# Editing an antibody Fv against a Pseudomonas carrier domain-containing protein

The target is a carrier domain-containing protein from Pseudomonas.

Target sequence: MDREGIKQRVLDALGIILVDKSPIHDEATFAELVLDKEDVDDLFARLESLFGCRFPGFIRERASLRPEHVSLPMLVDLILLMQQETDSPSRSDEKGSPTGKRRS

Starting Fv, with each chain numbered sequentially: VH: EVTLKESGPALVKPTQTLTLTCTFSGFSSTTKIPSAGWIRQPPGKALEWLANIFGNVLLDYNPSLKNRLTISKDTSKNQVVLTMTNMDPVDTATYYCARIYGGGFDVWGQGTMVTVSS VL: DIQMTQSPSSLSASVGDRVTITCLASEDINNDLAWYQQKPGKAPKLLIYAADNLESGVPSRFSGSGSGTDYTLTISSLQPEDFATYYCQQDNRLPFTFGGGTKVEIK

This is the structural model for those sequences.
Amino acid sequence: MDREGIKQRVLDALGIILVDKSPIHDEATFAELVLDKEDVDDLFARLESLFGCRFPGFIRERASLRPEHVSLPMLVDLILLMQQETDSPSRSDEKGSPTGKRRS
Amino acid sequence: EVTLKESGPALVKPTQTLTLTCTFSGFSSTTKIPSAGWIRQPPGKALEWLANIFGNVLLDYNPSLKNRLTISKDTSKNQVVLTMTNMDPVDTATYYCARIYGGGFDVWGQGTMVTVSS
Amino acid sequence: DIQMTQSPSSLSASVGDRVTITCLASEDINNDLAWYQQKPGKAPKLLIYAADNLESGVPSRFSGSGSGTDYTLTISSLQPEDFATYYCQQDNRLPFTFGGGTKVEIK
């Protein structure tokens, strides 16, 4: 999936999670989106399921504790890179979540 | 099979700058190098995290060492490079690079011993 | 920084014994905990990630449990190749921190 496709899927996930969608835009930081911890956890779980990837715990915590340091472009870039890494043959199957390695 | 190998000097004098290189191999020719970190272990002591590079986007450093550390990635050479300034004998340790994947350091290099002495 | 207190620091056990190692985090780490095995002169090897997920290729006698601040690595029936030092590590927030290690020795 290309970068534009990833971006649209992230925006769609935010549209599902947020009651007030007015702060959603291409360059938004997590601070601008006003996500609480539950929303952040929900967003990362949806993205992990959608893209078949796993975010390290410190990324989720940064999004919650330093939301001004995490932006949608950064998140899209991370997903793009992780999609390229998951093409590695060392990745094993896990049942349940598409990411498989981390249950959040 | 992804493998990592550290390279650099075995002996460094106090105040000198250490440069360590982690070379990735054993993945498809079209795959970019993975996210990686550096960890050190003084002889007979516990592990200490030094730095991460997650993709080319996130550079993170142990705050106790942040003014001394620089991590970078050279994708054309499949390498991650750590530079550590102002070395001191207390920095004598085995230095490891490791791949970051799925909530852990899942693949480690064999480590390289660095001795800092006058 | 999140301190990881690992106990015991060492233990002696016999082949076939059930071994339990604990790791206490100074703050809630939301299951963002890994366990590593290290043999002398070798790099650490990942055993468990995200508190209770067994890494591929690791024997099923290894298991992880816990939540919040309290985590446990269990070896259900100790084998000769399991004599090593074990480390826990949190990846919930930076800096990543390791426990002091638990050396498991043959008796």

Every structure and outcome described here comes from computational prediction, with nothing measured in the laboratory.

## 1. Light N92H

The first candidate makes light N92H in CDR-L3, and predicted binding is essentially unchanged. Histidine, like asparagine, only grazes target G57, F58 and E61. Nearby, light D91 gains a hydrogen bond to the target G57 backbone and light R93 a salt bridge to target E61, without a net benefit. The starting design remains the running best.

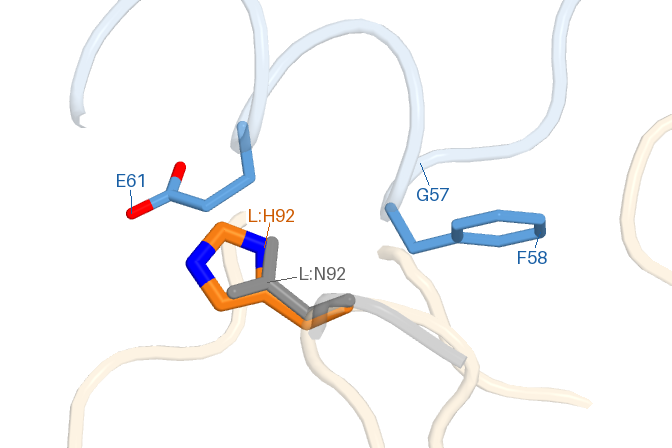
Light N92H beside target G57, F58 and E61, with the old side chain gray, the new one orange and target residues blue. In every panel, a dashed line is a polar contact in that particular model; the discussion ignores those that don't recur across predictions.

## 2. Light R93W

Light R93W, also in CDR-L3, is predicted to diminish binding sharply. The arginine makes only glancing contact with target F58, yet with tryptophan the antibody cannot be reliably placed. Lost positive charge or the bulky ring could be responsible. The edit is dropped.

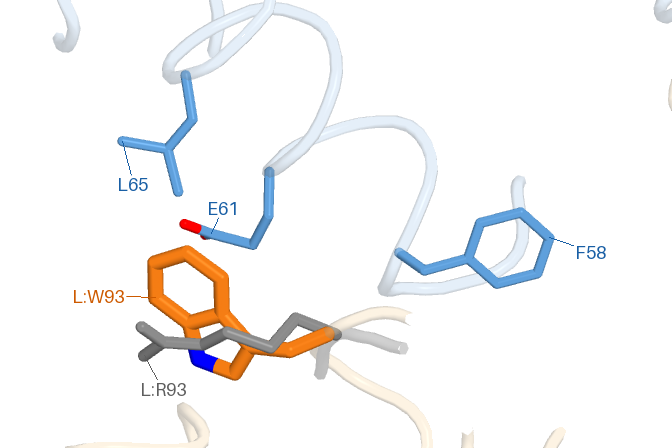
Light R93W with target F58, E61 and L65.

## 3. Heavy K32Q, I33P and V57F; light R93K

Combining heavy K32Q, I33P and V57F with light R93K, this candidate comes out ahead in the prediction and becomes the running best. In CDR-H2, valine touches only target M74, whereas the larger phenylalanine also reaches D77 and L78. In CDR-H1, heavy Q32 loosens the lysine's contact with target L81, and position 33 has no stable partner either way. Light K93 skims target F58, E61 and L65. Greater hydrophobic coverage may help, but no single edit can take the credit.

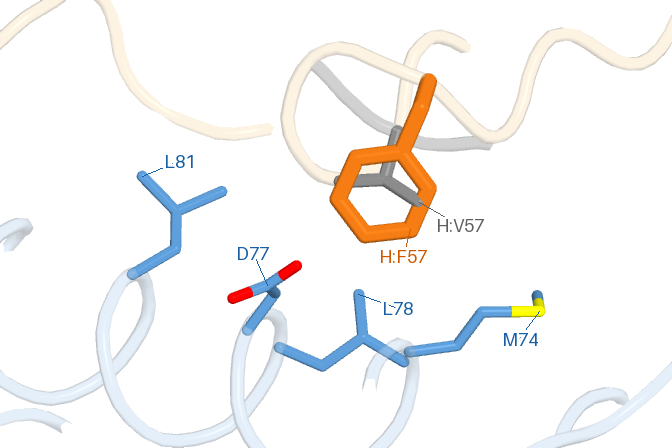
Heavy V57F with target M74, D77, L78 and L81.

## 4. Light N31G

With light N31G in CDR-L1, the prediction stays level. Neither residue holds a steady target contact, which may explain why the side chain is dispensable. The antibody shifts and the heavy G102 backbone gains a hydrogen bond to target R54, but the running best stands.

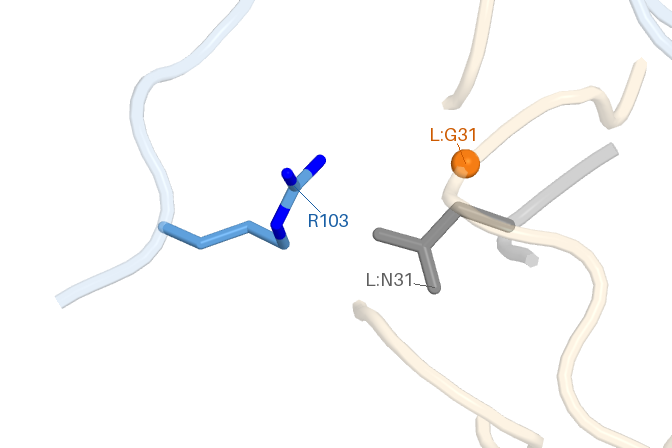
Light N31G with target R103.

## 5. Heavy F54S

The candidate with heavy F54S in CDR-H2 is predicted to bind more weakly. Phenylalanine rests against target P56, I59 and L78, a nonpolar patch that small, polar serine probably covers poorly. No dependable binding arrangement emerges, and the edit is discarded.

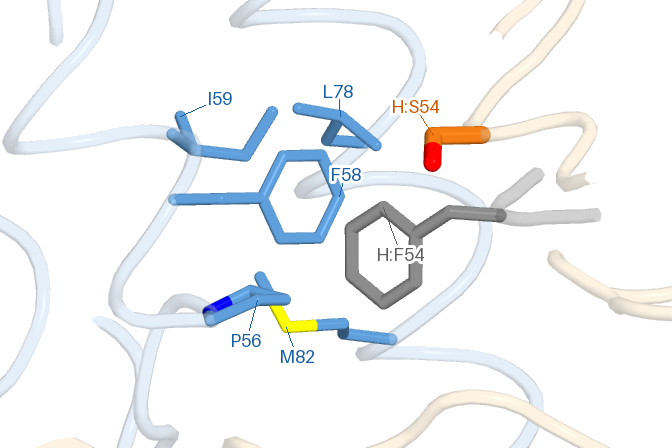
Heavy F54S with target P56, F58, I59, L78 and M82.

## 6. Heavy F54I

With heavy F54I, the modelled interface improves, giving a new running best. The antibody repositions, and isoleucine meets target F58 in place of P56, I59 and L78. Heavy L58 picks up target I59, and light N30 gains a backbone hydrogen bond to target R54. Meanwhile, light D32 loses its salt bridge to target R60, and light D91 its backbone bond to target F58. Taken with the serine result, this suggests that the position needs hydrophobic bulk but no aromatic ring.

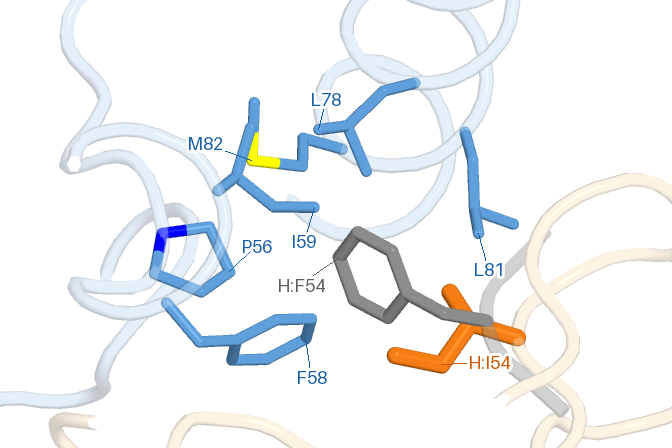
Heavy F54I with target P56, F58, I59, L78, L81 and M82.

## 7. Heavy P34V and Y101K; light N31Y

Heavy P34V, heavy Y101K and light N31Y together are predicted to boost binding, and all are carried forward. In CDR-H3, tyrosine's contacts with target E85 and R102 give way to lysine lying against target M82. Heavy position 34 still lacks a steady contact, and light Y31 brushes target R54.

The antibody moves again, bringing heavy Q32 onto target Q84 and heavy P33 onto target D77 and L80, while heavy F57 leaves target L78 and heavy L58 leaves target I59. The gain may come from this reseating of CDR-H1, though the edits' roles cannot be separated.

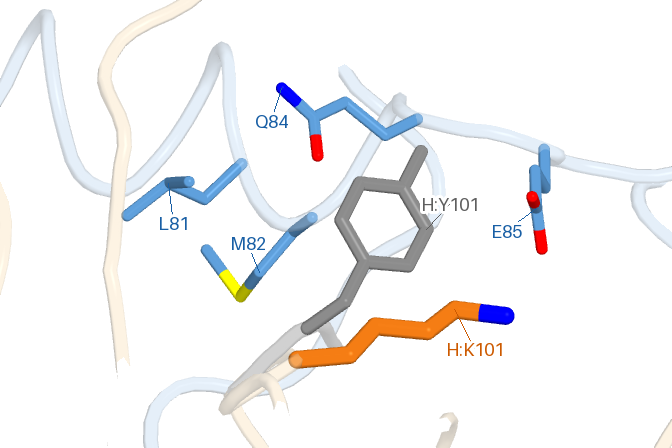
Heavy Y101K with target L81, M82, Q84 and E85, the old binder superimposed on the new pose.

## 8. Light N92E

Light N92E comes out behind in the prediction and is set aside. The position keeps its backbone hydrogen bond with target F58, but heavy R99 loses a hydrogen bond to target Q84 and light D32 comes away from target P56. Added negative charge may unsettle the fit, although the local contacts do not show how.

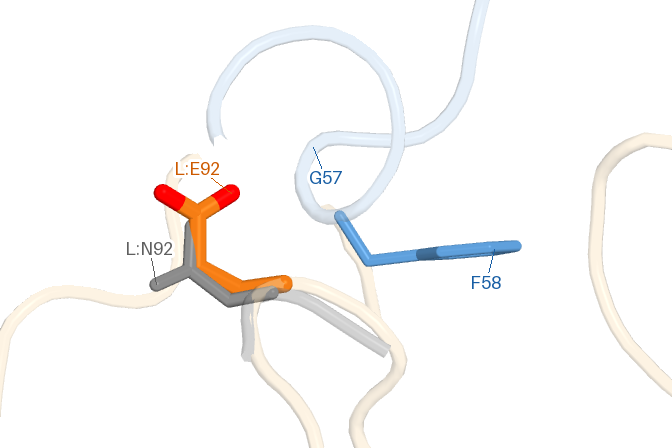
Light N92E with target G57 and F58.

## 9. Light Y31W

Light Y31W makes no appreciable difference to predicted binding. Tyrosine's faint contact with target R54 is exchanged for tryptophan lying against target K101, and heavy K101 gains contact with target E85. Extra contact need not bring an advantage, and the running best keeps tyrosine.

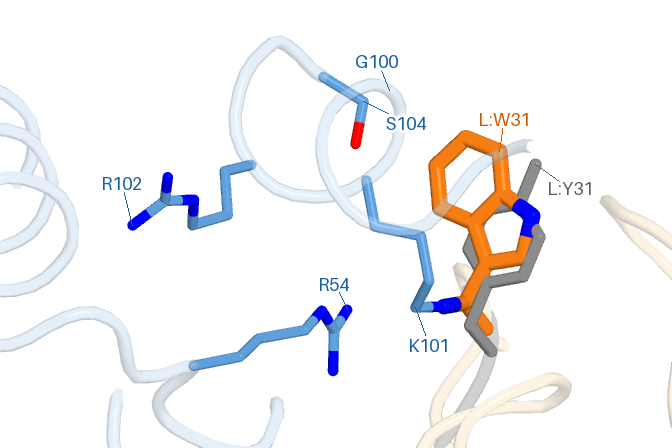
Light Y31W with target R54, G100, K101, R102 and S104.

## 10. Heavy G55S

With heavy G55S in CDR-H2, the candidate is predicted to bind more tightly and becomes the running best. Glycine scarcely reaches target D77 and L81, whereas serine sits against D77 and hydrogen-bonds to it. A small hydroxyl is a natural partner for a carboxylate, which plausibly explains the gain. Elsewhere, heavy K101 forms a salt bridge with target E85, and heavy R99 loses its bond to target Q84.

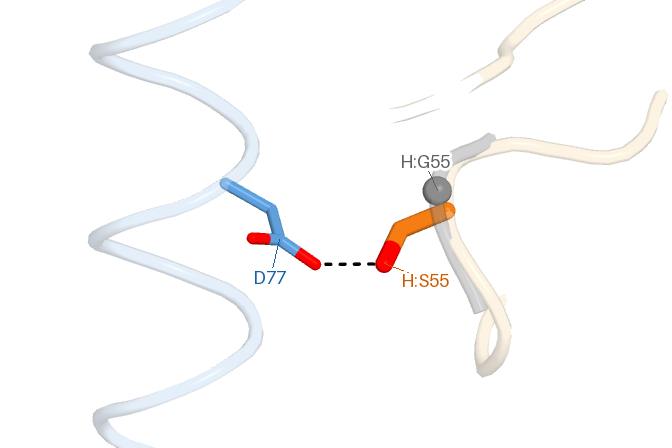
Heavy G55S with target D77.

## 11. Light N30D

Light N30D in CDR-L1 roughly ties with the running best in the prediction and is not kept. The hydrogen bond to target R54 uses the backbone and survives the swap. Packing moves from target R103 to R102, and heavy R99 regains target Q84, but the new charge forms no salt bridge.

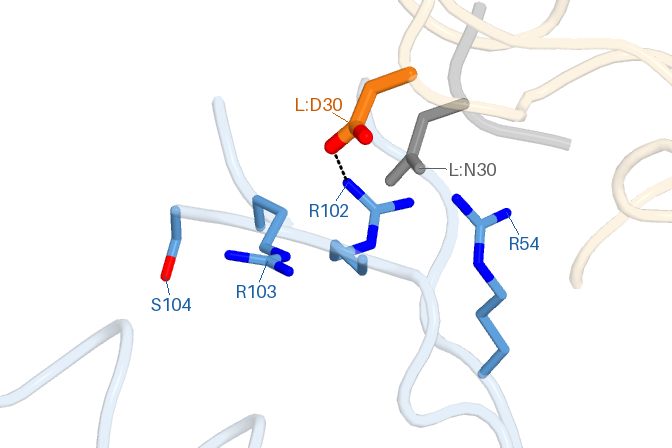
Light N30D with target R54, R102, R103 and S104.

## 12. Heavy T31E, F57K and K101R

Under heavy T31E, F57K and K101R, the modelled interface deteriorates, so all three are dropped. Heavy E31 loses threonine's slight contact with target L80, and heavy K57 loses the ring's packing against target M74. Heavy R101 still touches target L81, M82 and E85 but lacks the salt bridge. Heavy L58 gains target H69, while heavy S35 leaves target L81. Putting a charge in place of a hydrophobic contact is a plausible cost, though it is not tested alone.

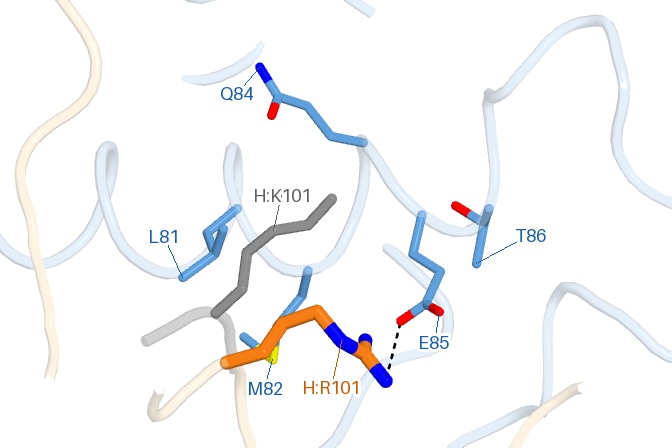
Heavy K101R with target L81, M82, Q84, E85 and T86.

## 13. Heavy I54E; light Y31W, N53R and K93D

This candidate joins heavy I54E to light Y31W, N53R and K93D, and is predicted to bind far more weakly. It has no reliable placement, so only the old contacts offer clues. Heavy I54 lies against target F58, an unwelcoming partner for glutamate. Light K93 forms a salt bridge with target E61, which aspartate would tend to repel. These seem likelier causes than the edits at light Y31, which touches target K101 and R103 and tolerates tryptophan in candidate 9, or light N53 in CDR-L2, which merely skims target E94 and K95. None is kept.

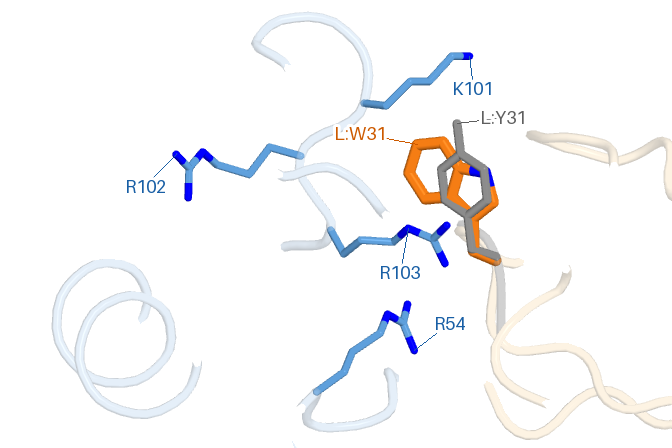
Light Y31W with target R54, K101, R102 and R103, the variant superimposed on the earlier design's pose.

## 14. Heavy R99Y; light D32E and N92V

Heavy R99Y with light D32E and N92V comes out far behind in the prediction, leaving the running best unchanged. In CDR-H3, tyrosine trades arginine's salt bridge to target E85 for a hydrogen bond to target Q84. In CDR-L1, the longer glutamate retains the bond to the target G57 backbone but loses the salt bridge to target R54 and the contact with P56. Light V92 touches target E61 and no longer bonds to the F58 backbone.

Light N30 and L94 also let go of target R54 and F58, respectively, and heavy K101 approaches the similarly charged target R91. The disruption is widespread and cannot be assigned to one edit.

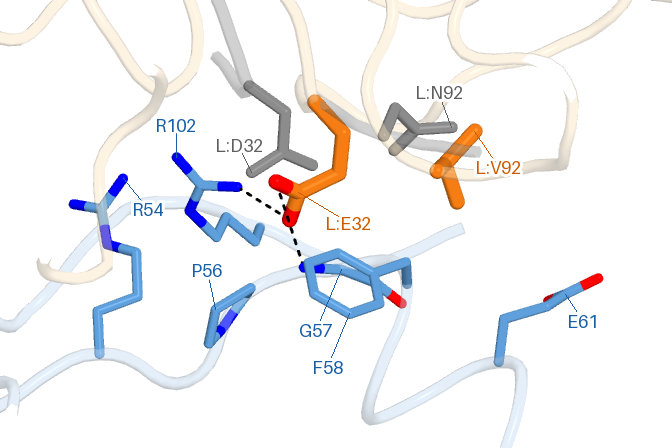
Light D32E and N92V with target R54, P56, G57, F58, E61 and R102.

## 15. Heavy P33N

Heavy P33N is predicted to diminish binding greatly, and proline stays. Its ring now nestles against target D77, L80 and L81, whereas asparagine only grazes the first two. Heavy S35 loses target L81, heavy K101 its salt bridge to target E85, and light D32 its bond to target G57, although heavy I54 gains target L78. Proline probably supplies both a nonpolar surface and a rigid loop shape.

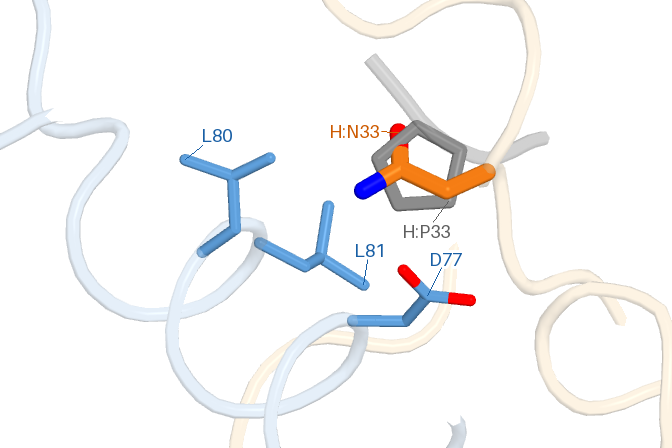
Heavy P33N with target D77, L80 and L81.

## 16. Heavy S35G and I100Y; light E55Q

With heavy S35G, heavy I100Y and light E55Q, the modelled interface improves, and the candidate becomes the running best. In CDR-H3, isoleucine hardly reaches target L81, whereas tyrosine settles against target F58. Heavy G35 in CDR-H1 gives up most of serine's contact with target L81, perhaps making room. In CDR-L2, glutamine removes a negative charge near target E85 and hydrogen-bonds to target T86. Heavy R99 bonds to target Q84 again, and heavy K101 exchanges its salt bridge for a bond to that residue's backbone. Any of the three edits could contribute.

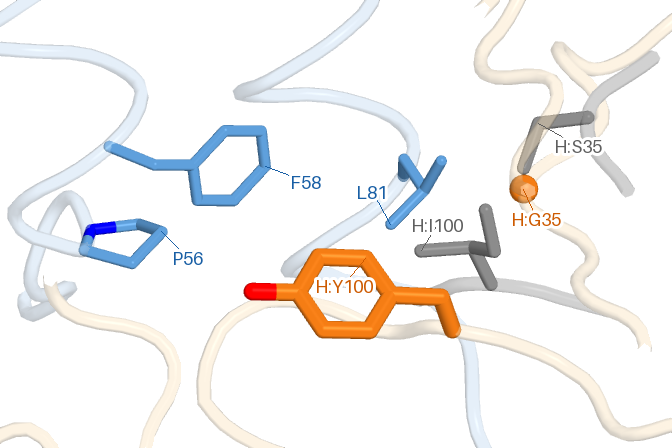
Heavy I100Y and S35G with target P56, F58 and L81.

## What this target wants from a binder

Candidate 16 is the overall best, with a confidently modelled interface that comes out far ahead of the start. It accumulates the edits of candidates 3, 6, 7, 10 and 16.

Final Fv: VH: EVTLKESGPALVKPTQTLTLTCTFSGFSSTTQPVGAGWIRQPPGKALEWLANIISNFLLDYNPSLKNRLTISKDTSKNQVVLTMTNMDPVDTATYYCARYKGGGFDVWGQGTMVTVSS VL: DIQMTQSPSSLSASVGDRVTITCLASEDINYDLAWYQQKPGKAPKLLIYAADNLQSGVPSRFSGSGSGTDYTLTISSLQPEDFATYYCQQDNKLPFTFGGGTKVEIK

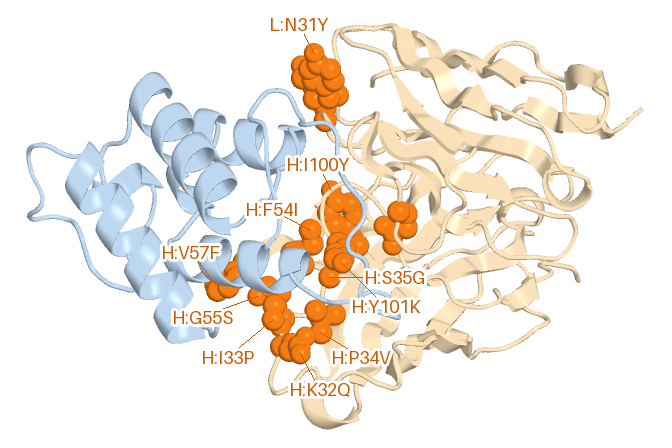
The whole final complex, with the target pale blue, the binder pale orange and side chains that differ from the start as orange spheres.

The predictions favor surrounding target F58 with hydrophobic or aromatic side chains: heavy I54 and Y100, and light L94 and F96. Light D91 and N92 hold its backbone through their own. Along the target's helical stretch from P73 to L81, the preference is for proline at heavy 33, nonpolar residues at heavy 57 and 58, and a small hydrogen-bond donor at heavy 55 facing target D77.

Around these patches, the predictions favor matched polar partners. Light D32, light K93 and heavy D60 form salt bridges with target R54, E61 and R62, respectively. Heavy Q32, R99 and K101 hydrogen-bond to target Q84, and light Q55 and heavy D106 to target T86.

They argue against polar replacements at heavy 33 or 54, glutamate at light 92 and tryptophan at light 93. Lysine at heavy 57, aspartate at light 93 and a longer acid at light 32 are also suspect, though tested only in combinations. Single edits at light 30 and 31 leave predicted binding much the same.